The target is dynein assembly factor 5, axonemal, from Ascaridoidea, possibly a single domain of it.

Target sequence: MSELNIKTVTEWKALSSESLQNVLEKMTKELANKFSFSDVDVDTRKELSNLFSEYFCESSPALRRIIICCVRILARDSRHIEQLLSEKLSKYIIRSALLSDDDFPFDWDVLIEAEMCLINALFNCSSMREIFQ

Starting minibinder: MSVKDLRKDVKEFKGTGEEVKEILELFIEIEDALDELVEISKGSGNKKKFKKAREKLKKVIAKLIKAIKNSSDPDEILDQAKKLRKRRKKRRRR

Nothing here rests on measurement: every structure and every effect on binding is a prediction.

The first variant is Arg54Ser/Arg85Glu, in the binder's third and fourth helices. The starting design, our current lead, has no reliable position on the target, so neither arginine has a known partner. Carrying these substitutions, the binder is predicted to be impaired in binding. It still has no dependable placement, and there are no contacts to explain the decline.

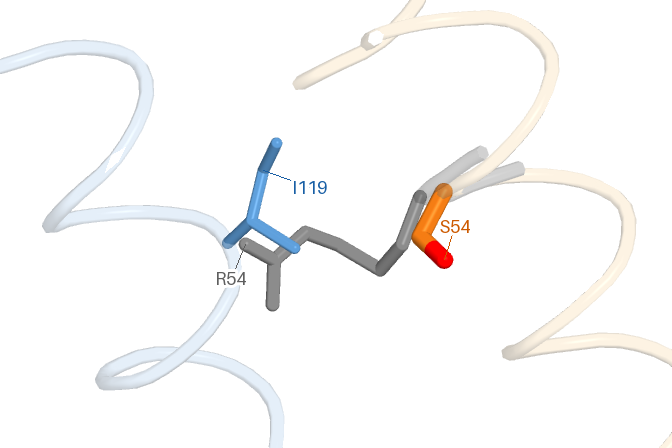
Arg54Ser near target Ile119, with the old binder overlaid on the new pose; in the close-ups the old side chain is gray, the new one orange and target residues blue. Throughout, dashed lines are the polar contacts of just the one model drawn; the discussion ignores those that don't recur across predictions.

Phe50Ile/Ile65Trp shrinks one hydrophobic side chain of the third helix and enlarges another, neither with an established contact. Given this pair, predicted binding drops. The complex remains uncertain, and the cost could come from either substitution.

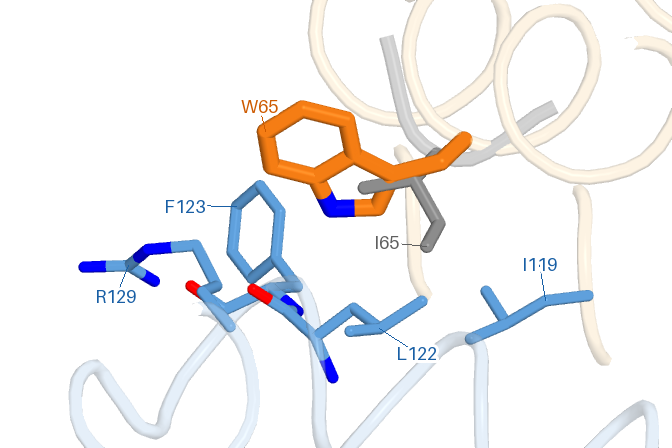
Ile65Trp with target Ile119, Leu122, Phe123 and Arg129, the old binder overlaid on the new pose.

Leu37Phe/Lys82Arg alters the second and fourth helices, again at residues with no assignable partners. In this mutant, predicted binding is roughly preserved. Both substitutions keep the general chemistry, hydrophobic at 37 and positive at 82, and the binder still finds no clear site.

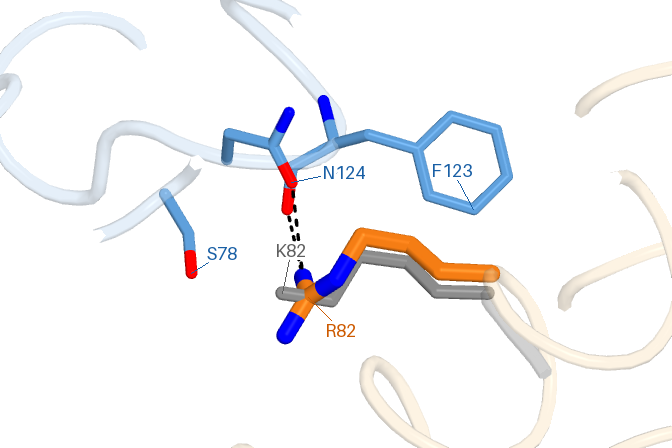
Lys82Arg with target Ser78, Phe123 and Asn124.

Arg92Lys/Arg94Gln moves to the binder's C-terminal tail, whose arginines have no defined contacts in the lead. This variant is expected to bind worse than the starting design. It loses a positive charge, but with its placement unresolved, that cannot be tied to any part of the target.

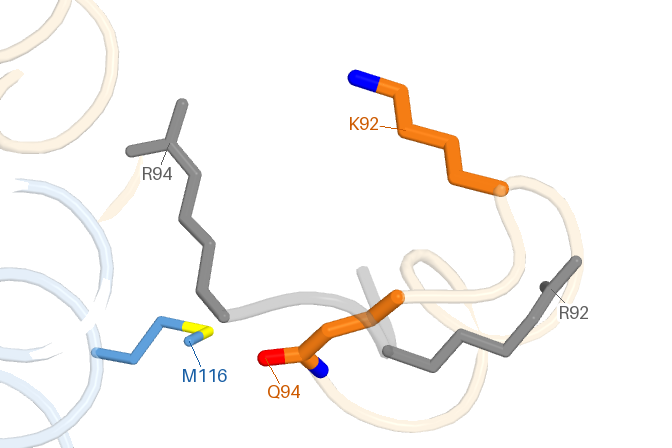
Arg92Lys/Arg94Gln near target Met116, the old binder overlaid on the new pose.

Arg93Ala/Arg94Gln replaces the final pair of arginines in the same tail. The computed verdict on binding: worsened, still without a credible complex. Both tail variants contain Arg94Gln, which hints that Arg94 is useful, though neither tests it alone.

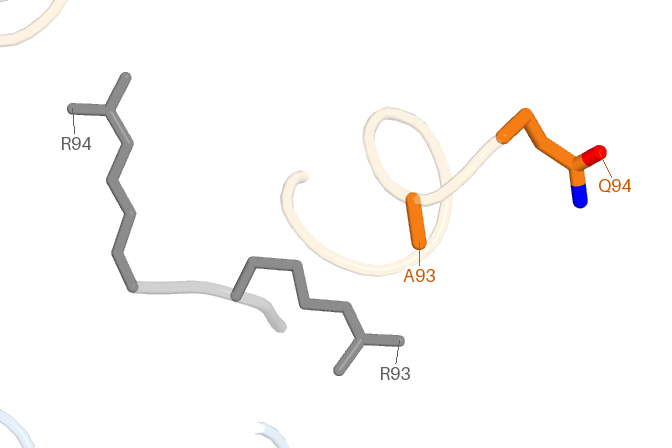
Arg93Ala/Arg94Gln, the old binder overlaid on the new pose, with no target residue close enough to draw.

Leu78Ser puts a small polar side chain in place of a fourth-helix leucine that has no known partner so far. With it, the binder's predicted binding is impaired relative to the lead. No trustworthy pose emerges, so the lost hydrophobic bulk could matter to the binder's own fold or to the target.

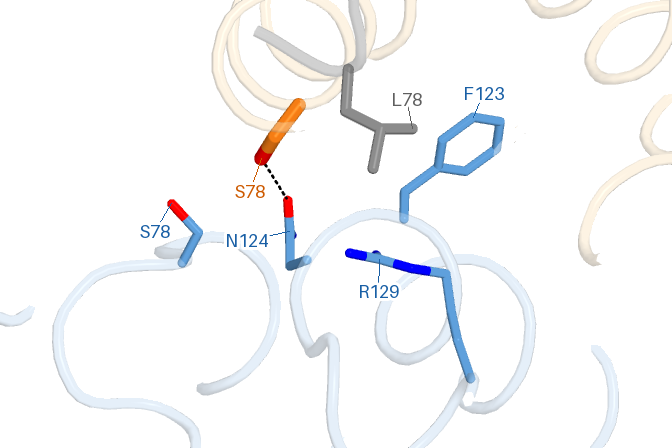
Binder Leu78Ser with target Ser78, Phe123, Asn124 and Arg129.

Leu34Ala/Ala81Pro changes the second and fourth helices, where the old residues likewise have no defined contacts. Modelled binding falls, and the placement stays uncertain. Proline tends to disrupt a helix and alanine offers less packing surface than leucine, so either could be responsible. The starting design remains the lead.

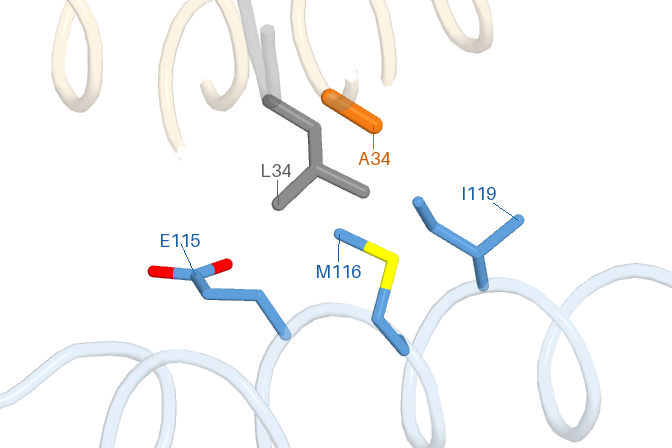
Leu34Ala with target Glu115, Met116 and Ile119.

Ser41Lys/Lys47Met adds a positive charge to the second helix and removes one from the third. Neither old residue has an identifiable partner. Predicted binding is enhanced in this mutant, which becomes the current lead, and the binder now sits in a well-defined place. Lys41 lies against target Trp108 and forms a salt bridge with target Asp109, while Met47 rests on target Phe106. Lysine suits such a spot, since its hydrocarbon stem can cover an aromatic ring while its charged tip reaches an acid. Methionine offers a flexible, nonpolar partner for the phenylalanine. The gain belongs to the pair, and both are carried forward.

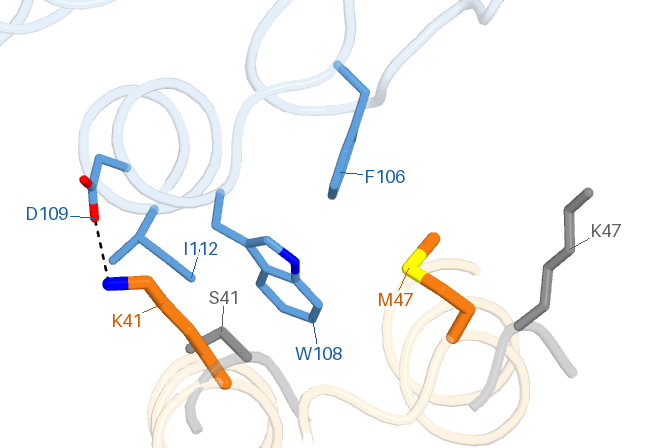
Ser41Lys/Lys47Met with target Phe106, Trp108, Asp109 and Ile112.

Lys41Glu reverses the charge of the residue that touches target Trp108 and Asp109. The binder is now predicted to bind far worse than the current lead, and its defined placement disappears. The likely reason is that an attraction to Asp109 becomes a repulsion. Because this substitution comes alone, it shows how heavily the modelled complex depends on position 41.

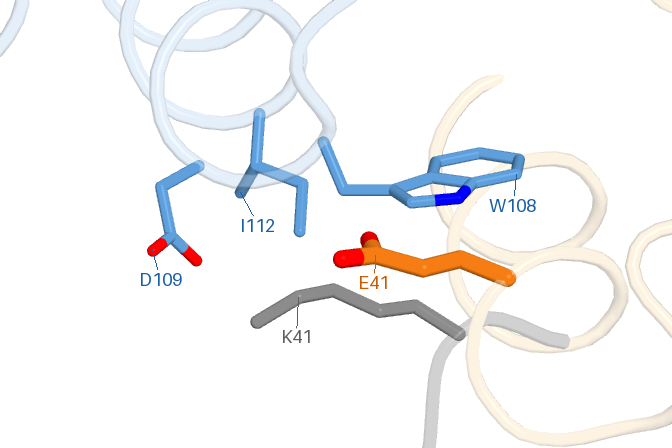
Lys41Glu with target Trp108, Asp109 and Ile112.

Next is Leu37Ala/Ile65Leu. In the lead, Leu37 leans on target Glu115 and Ile65 on target Phe132. The predicted verdict on binding: about steady, so the lead is kept. Ala37 only grazes target Ile112 and Glu115, whereas Leu65 reaches Arg129 and Gln133 as well as Phe132. Binder Ile40 also picks up target Trp108. A small loss and a small gain may cancel, or both positions may simply tolerate these replacements.

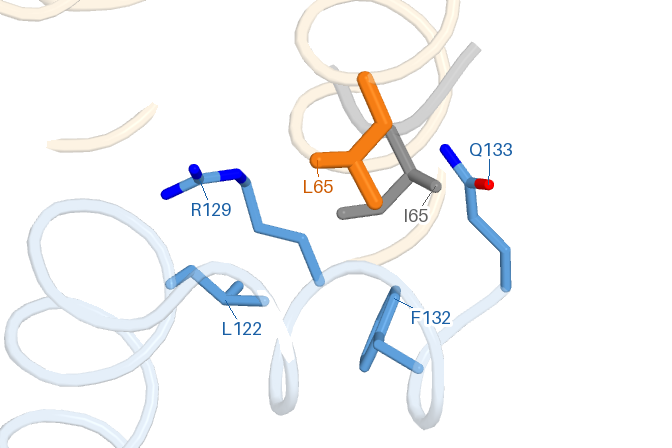
Ile65Leu with target Leu122, Arg129, Phe132 and Gln133.

Arg85Leu replaces a fourth-helix residue that just brushes target Ile119 and Asn120. Carrying it, the binder is essentially unchanged in predicted binding. Leu85 settles against target Phe123. Elsewhere, binder Ile40 meets Trp108, Phe50 meets Leu98 and Arg54 forms a salt bridge with Asp103, while Leu37 leaves Glu115. These extra contacts bring no clear advantage, and the substitution is not kept.

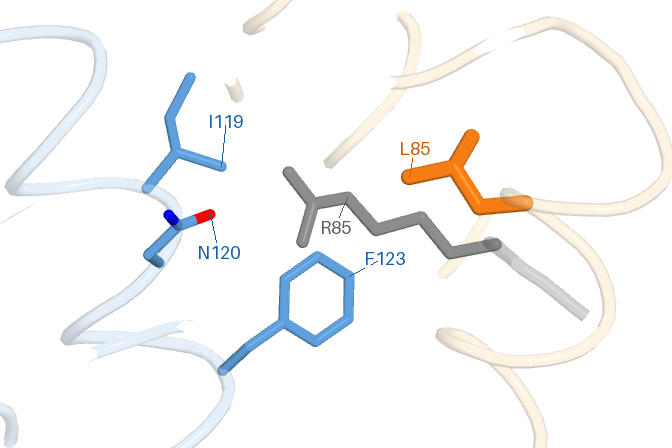
Arg85Leu with target Ile119, Asn120 and Phe123.

Ala81Glu/Arg93Tyr changes a fourth-helix alanine at the edge of target Phe123 and a tail arginine lying on target Phe35. Computed binding stays about level. Glu81 now presses against Phe123, and Tyr93 makes only a glancing contact with Met116. Binder Ile65 gains target Leu122 and Arg94 hydrogen-bonds to Asn120, but Lys82 loses both Phe123 and its hydrogen bond to Asn124. This looks like an even trade, and the lead stands.

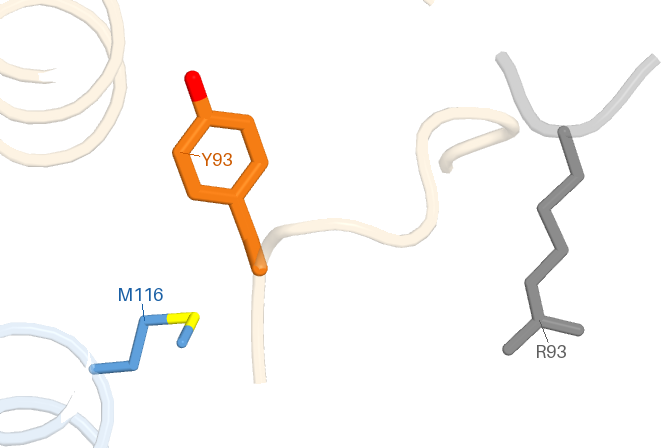
Arg93Tyr near target Met116, the old binder overlaid on the new pose.

Lys41Asp/Asp75Glu combines a change at the lysine on target Trp108 and Asp109 with a longer acid at fourth-helix position 75, which has no stable target contact in the lead. The mutant's predicted binding is greatly diminished, and it no longer holds a definite position. Asp75Glu is not tested separately, but the collapse resembles that of Lys41Glu, so an acid facing Asp109 is the probable cause.

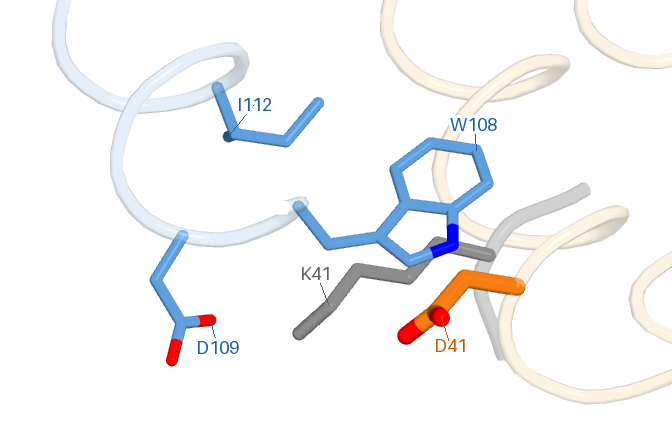
Lys41Asp with target Trp108, Asp109 and Ile112.

Lys58Arg/Arg85Lys exchanges one basic residue for the other at each site. Third-helix Lys58 lies along target Leu98, and Arg85 skims Ile119 and Asn120. This variant is expected to bind much like the current lead, which stays in place. Arg58 hydrogen-bonds to the backbone of Leu98, and Lys85 has no lasting contact. A long basic side chain of either kind seems acceptable at 58.

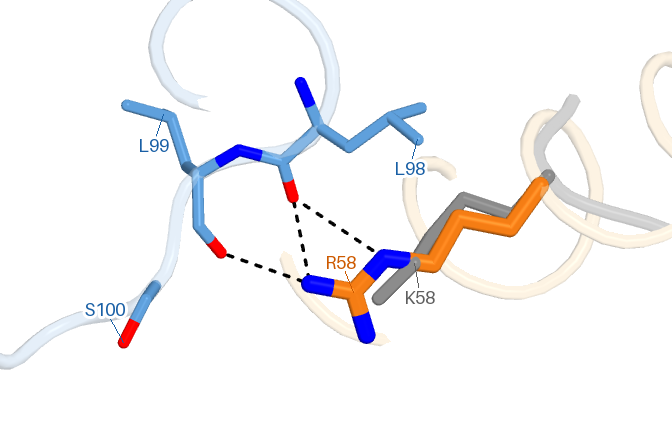
Lys58Arg with target Leu98, Leu99 and Ser100.

Phe27Arg replaces a second-helix aromatic that sits against target Phe123. The modelled verdict on binding: improved, making this the current lead. Arg27 keeps the contact with Phe123, and binder Ile23 and Leu64 now join it there. Ile40 gains target Trp108, while Leu34 loses Met116, Leu37 loses Glu115 and Lys82 loses Phe123. Arginine can lay its stem or its flat, charged head against an aromatic ring, and its flexibility may let the neighboring hydrophobic residues close around Phe123. The gain comes from this one substitution, though the mechanism is an inference.

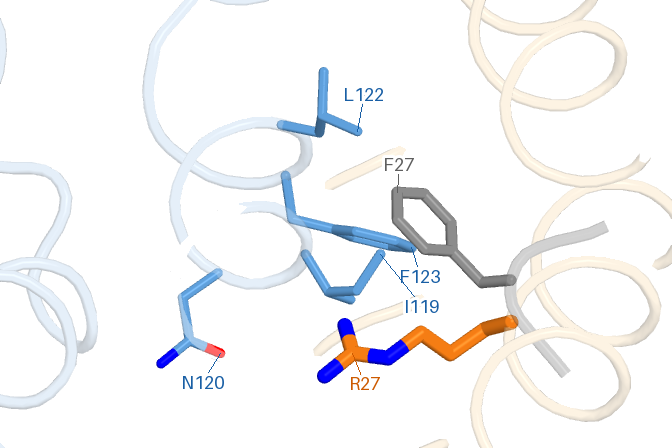
Phe27Arg with target Ile119, Asn120, Leu122 and Phe123.

Met47Asn/Arg54Asn puts short, neutral amides into the third helix, where Met47 touches target Phe106 and Arg54 touches target Leu98. Carrying both, the binder is greatly improved in predicted binding and takes over as the lead. Asn47 lies against target Trp108 and hydrogen-bonds to it, and Asn54 meets Leu111. Binder Leu34 regains Met116, and Leu37 and Phe50 both reach Ile112. In exchange, Leu34 leaves Glu115, Ile40 leaves Trp108 and Lys58 leaves Leu99.

The shorter side chains may let the helices seat better on the hydrophobic patch around Leu111 and Ile112. Neither asparagine can be credited alone, and shortening 54 is no guarantee: Arg54Ser was part of a losing pair in the starting design.

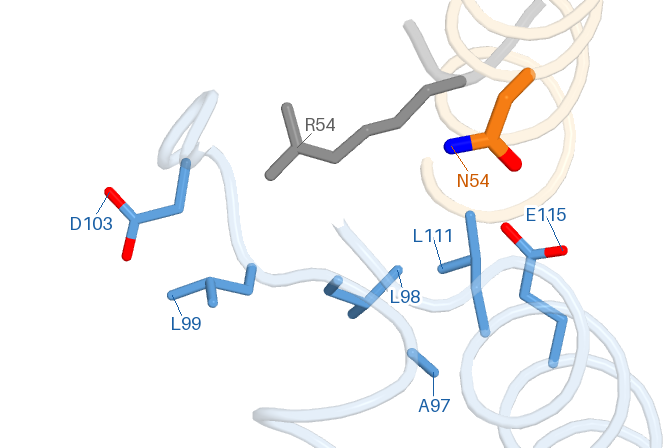
Arg54Asn with target Ala97, Leu98, Leu99, Asp103, Leu111 and Glu115.

Ile65Val removes a single carbon from the third-helix residue that contacts target Leu122 and Phe132. Predicted binding drops sharply. Val65 touches the same partners, so the contacts alone do not explain the size of the loss. Perhaps valine fills the space less snugly, which would fit the tolerance of equally sized leucine in an earlier variant. Ile65 stays.

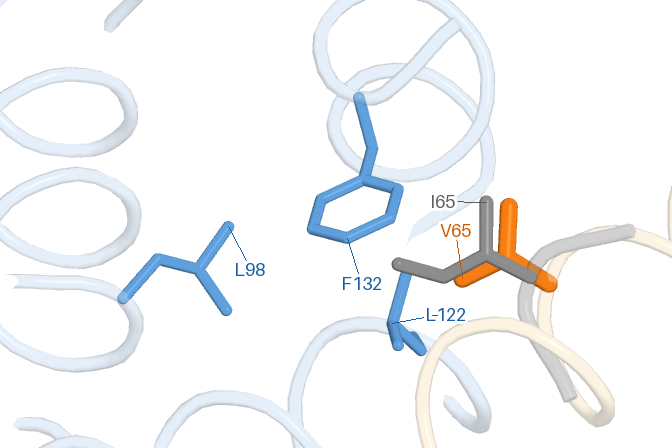
Ile65Val with target Leu98, Leu122 and Phe132.

Arg85Ala trims a side chain that has no persistent target contact in the current lead. The mutant's predicted binding is more or less preserved, and Ala85 makes no regular contact either. Together with the leucine and lysine variants, this suggests that position 85 contributes little to the interface. The lead keeps its arginine.

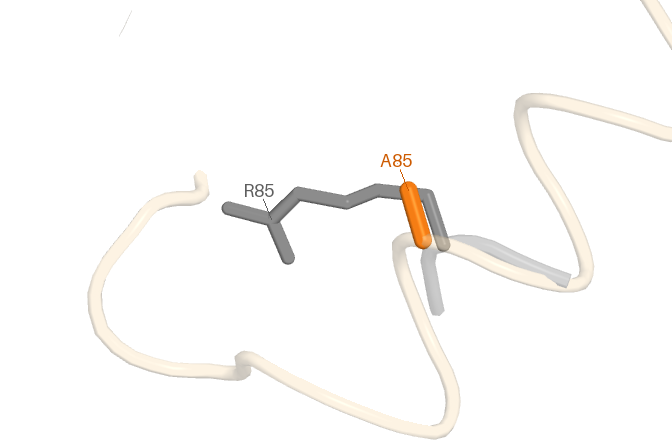
Arg85Ala, with no target residue close enough to draw.

Leu34Val shortens the second-helix residue that rests on target Met116. This binder is predicted to bind far worse than the current lead. Val34 still touches Met116, but binder Ile61 loses its contact with target Ile119. Valine has less reach than leucine and branches next to the backbone, which suits a helix less well, so it may disturb how the second and third helices sit together on the target. Leu34 is retained.

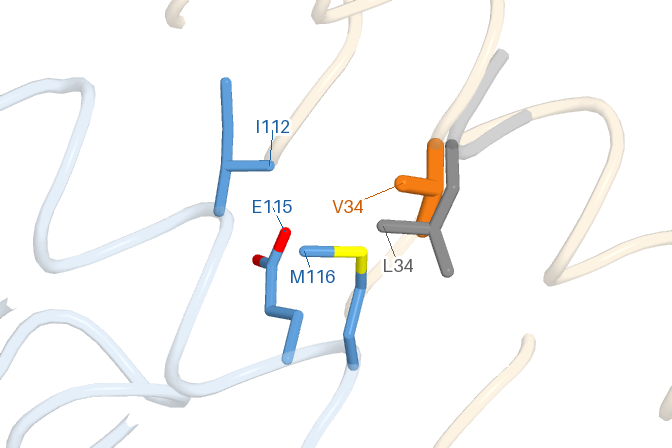
Leu34Val with target Ile112, Glu115 and Met116.

The best design overall is therefore the lead that emerged from Met47Asn/Arg54Asn. Relative to the start it carries Phe27Arg/Ser41Lys/Lys47Asn/Arg54Asn, and it is predicted to bind far better, with a confidently modelled interface.

Final minibinder: MSVKDLRKDVKEFKGTGEEVKEILELRIEIEDALDELVEIKKGSGNNKKFKKANEKLKKVIAKLIKAIKNSSDPDEILDQAKKLRKRRKKRRRR

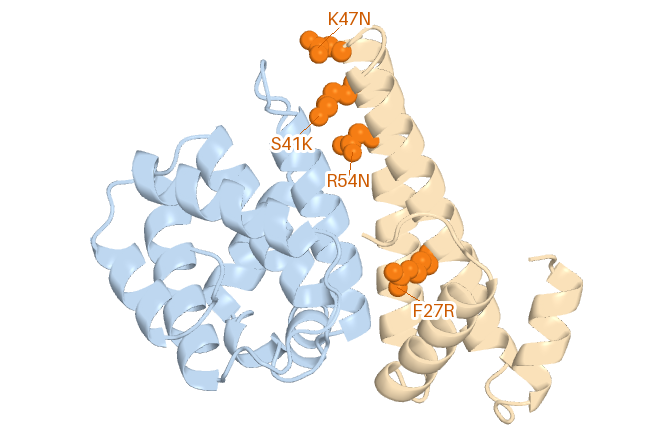
The whole final complex, with the target pale blue, the binder pale orange and the side chains that differ from the start shown as orange spheres.

For this target, the predictions favor a hydrophobic binding face with specific polar contacts at its ends. At one end, the binder needs Lys41 beside target Trp108 and Asp109, and asparagine at 47 can hydrogen-bond to that tryptophan. Asparagine at 54, against target Leu111, is favored in combination with Asn47.

The middle calls for sizeable nonpolar side chains. Binder Phe50 covers target Phe106, Trp108, Leu111 and Ile112, Leu37 and Val38 meet Ile112, Leu34 sits on Met116, and Ile30 and Ile61 meet Ile119. Further along, position 65 wants a side chain the size of isoleucine or leucine against target Leu122 and Phe132.

At the other end, the predictions prefer arginine to phenylalanine at binder position 27, where it surrounds target Phe123 along with Ile23, Leu64, Leu78 and Lys82. Binder Asp75 forms a salt bridge with target Arg129, Lys82 hydrogen-bonds to Asn124, and the tail's Arg94 makes backbone hydrogen bonds with Arg72, Arg76 and Asn120, although the value of these individual bonds is untested.

The predictions argue most strongly against an acid at binder position 41 and against shrinking 34 or 65 to valine, even though valine still touches the same target residues. Position 85 offers little to gain, with leucine, lysine and alanine all predicted to do about as well as arginine.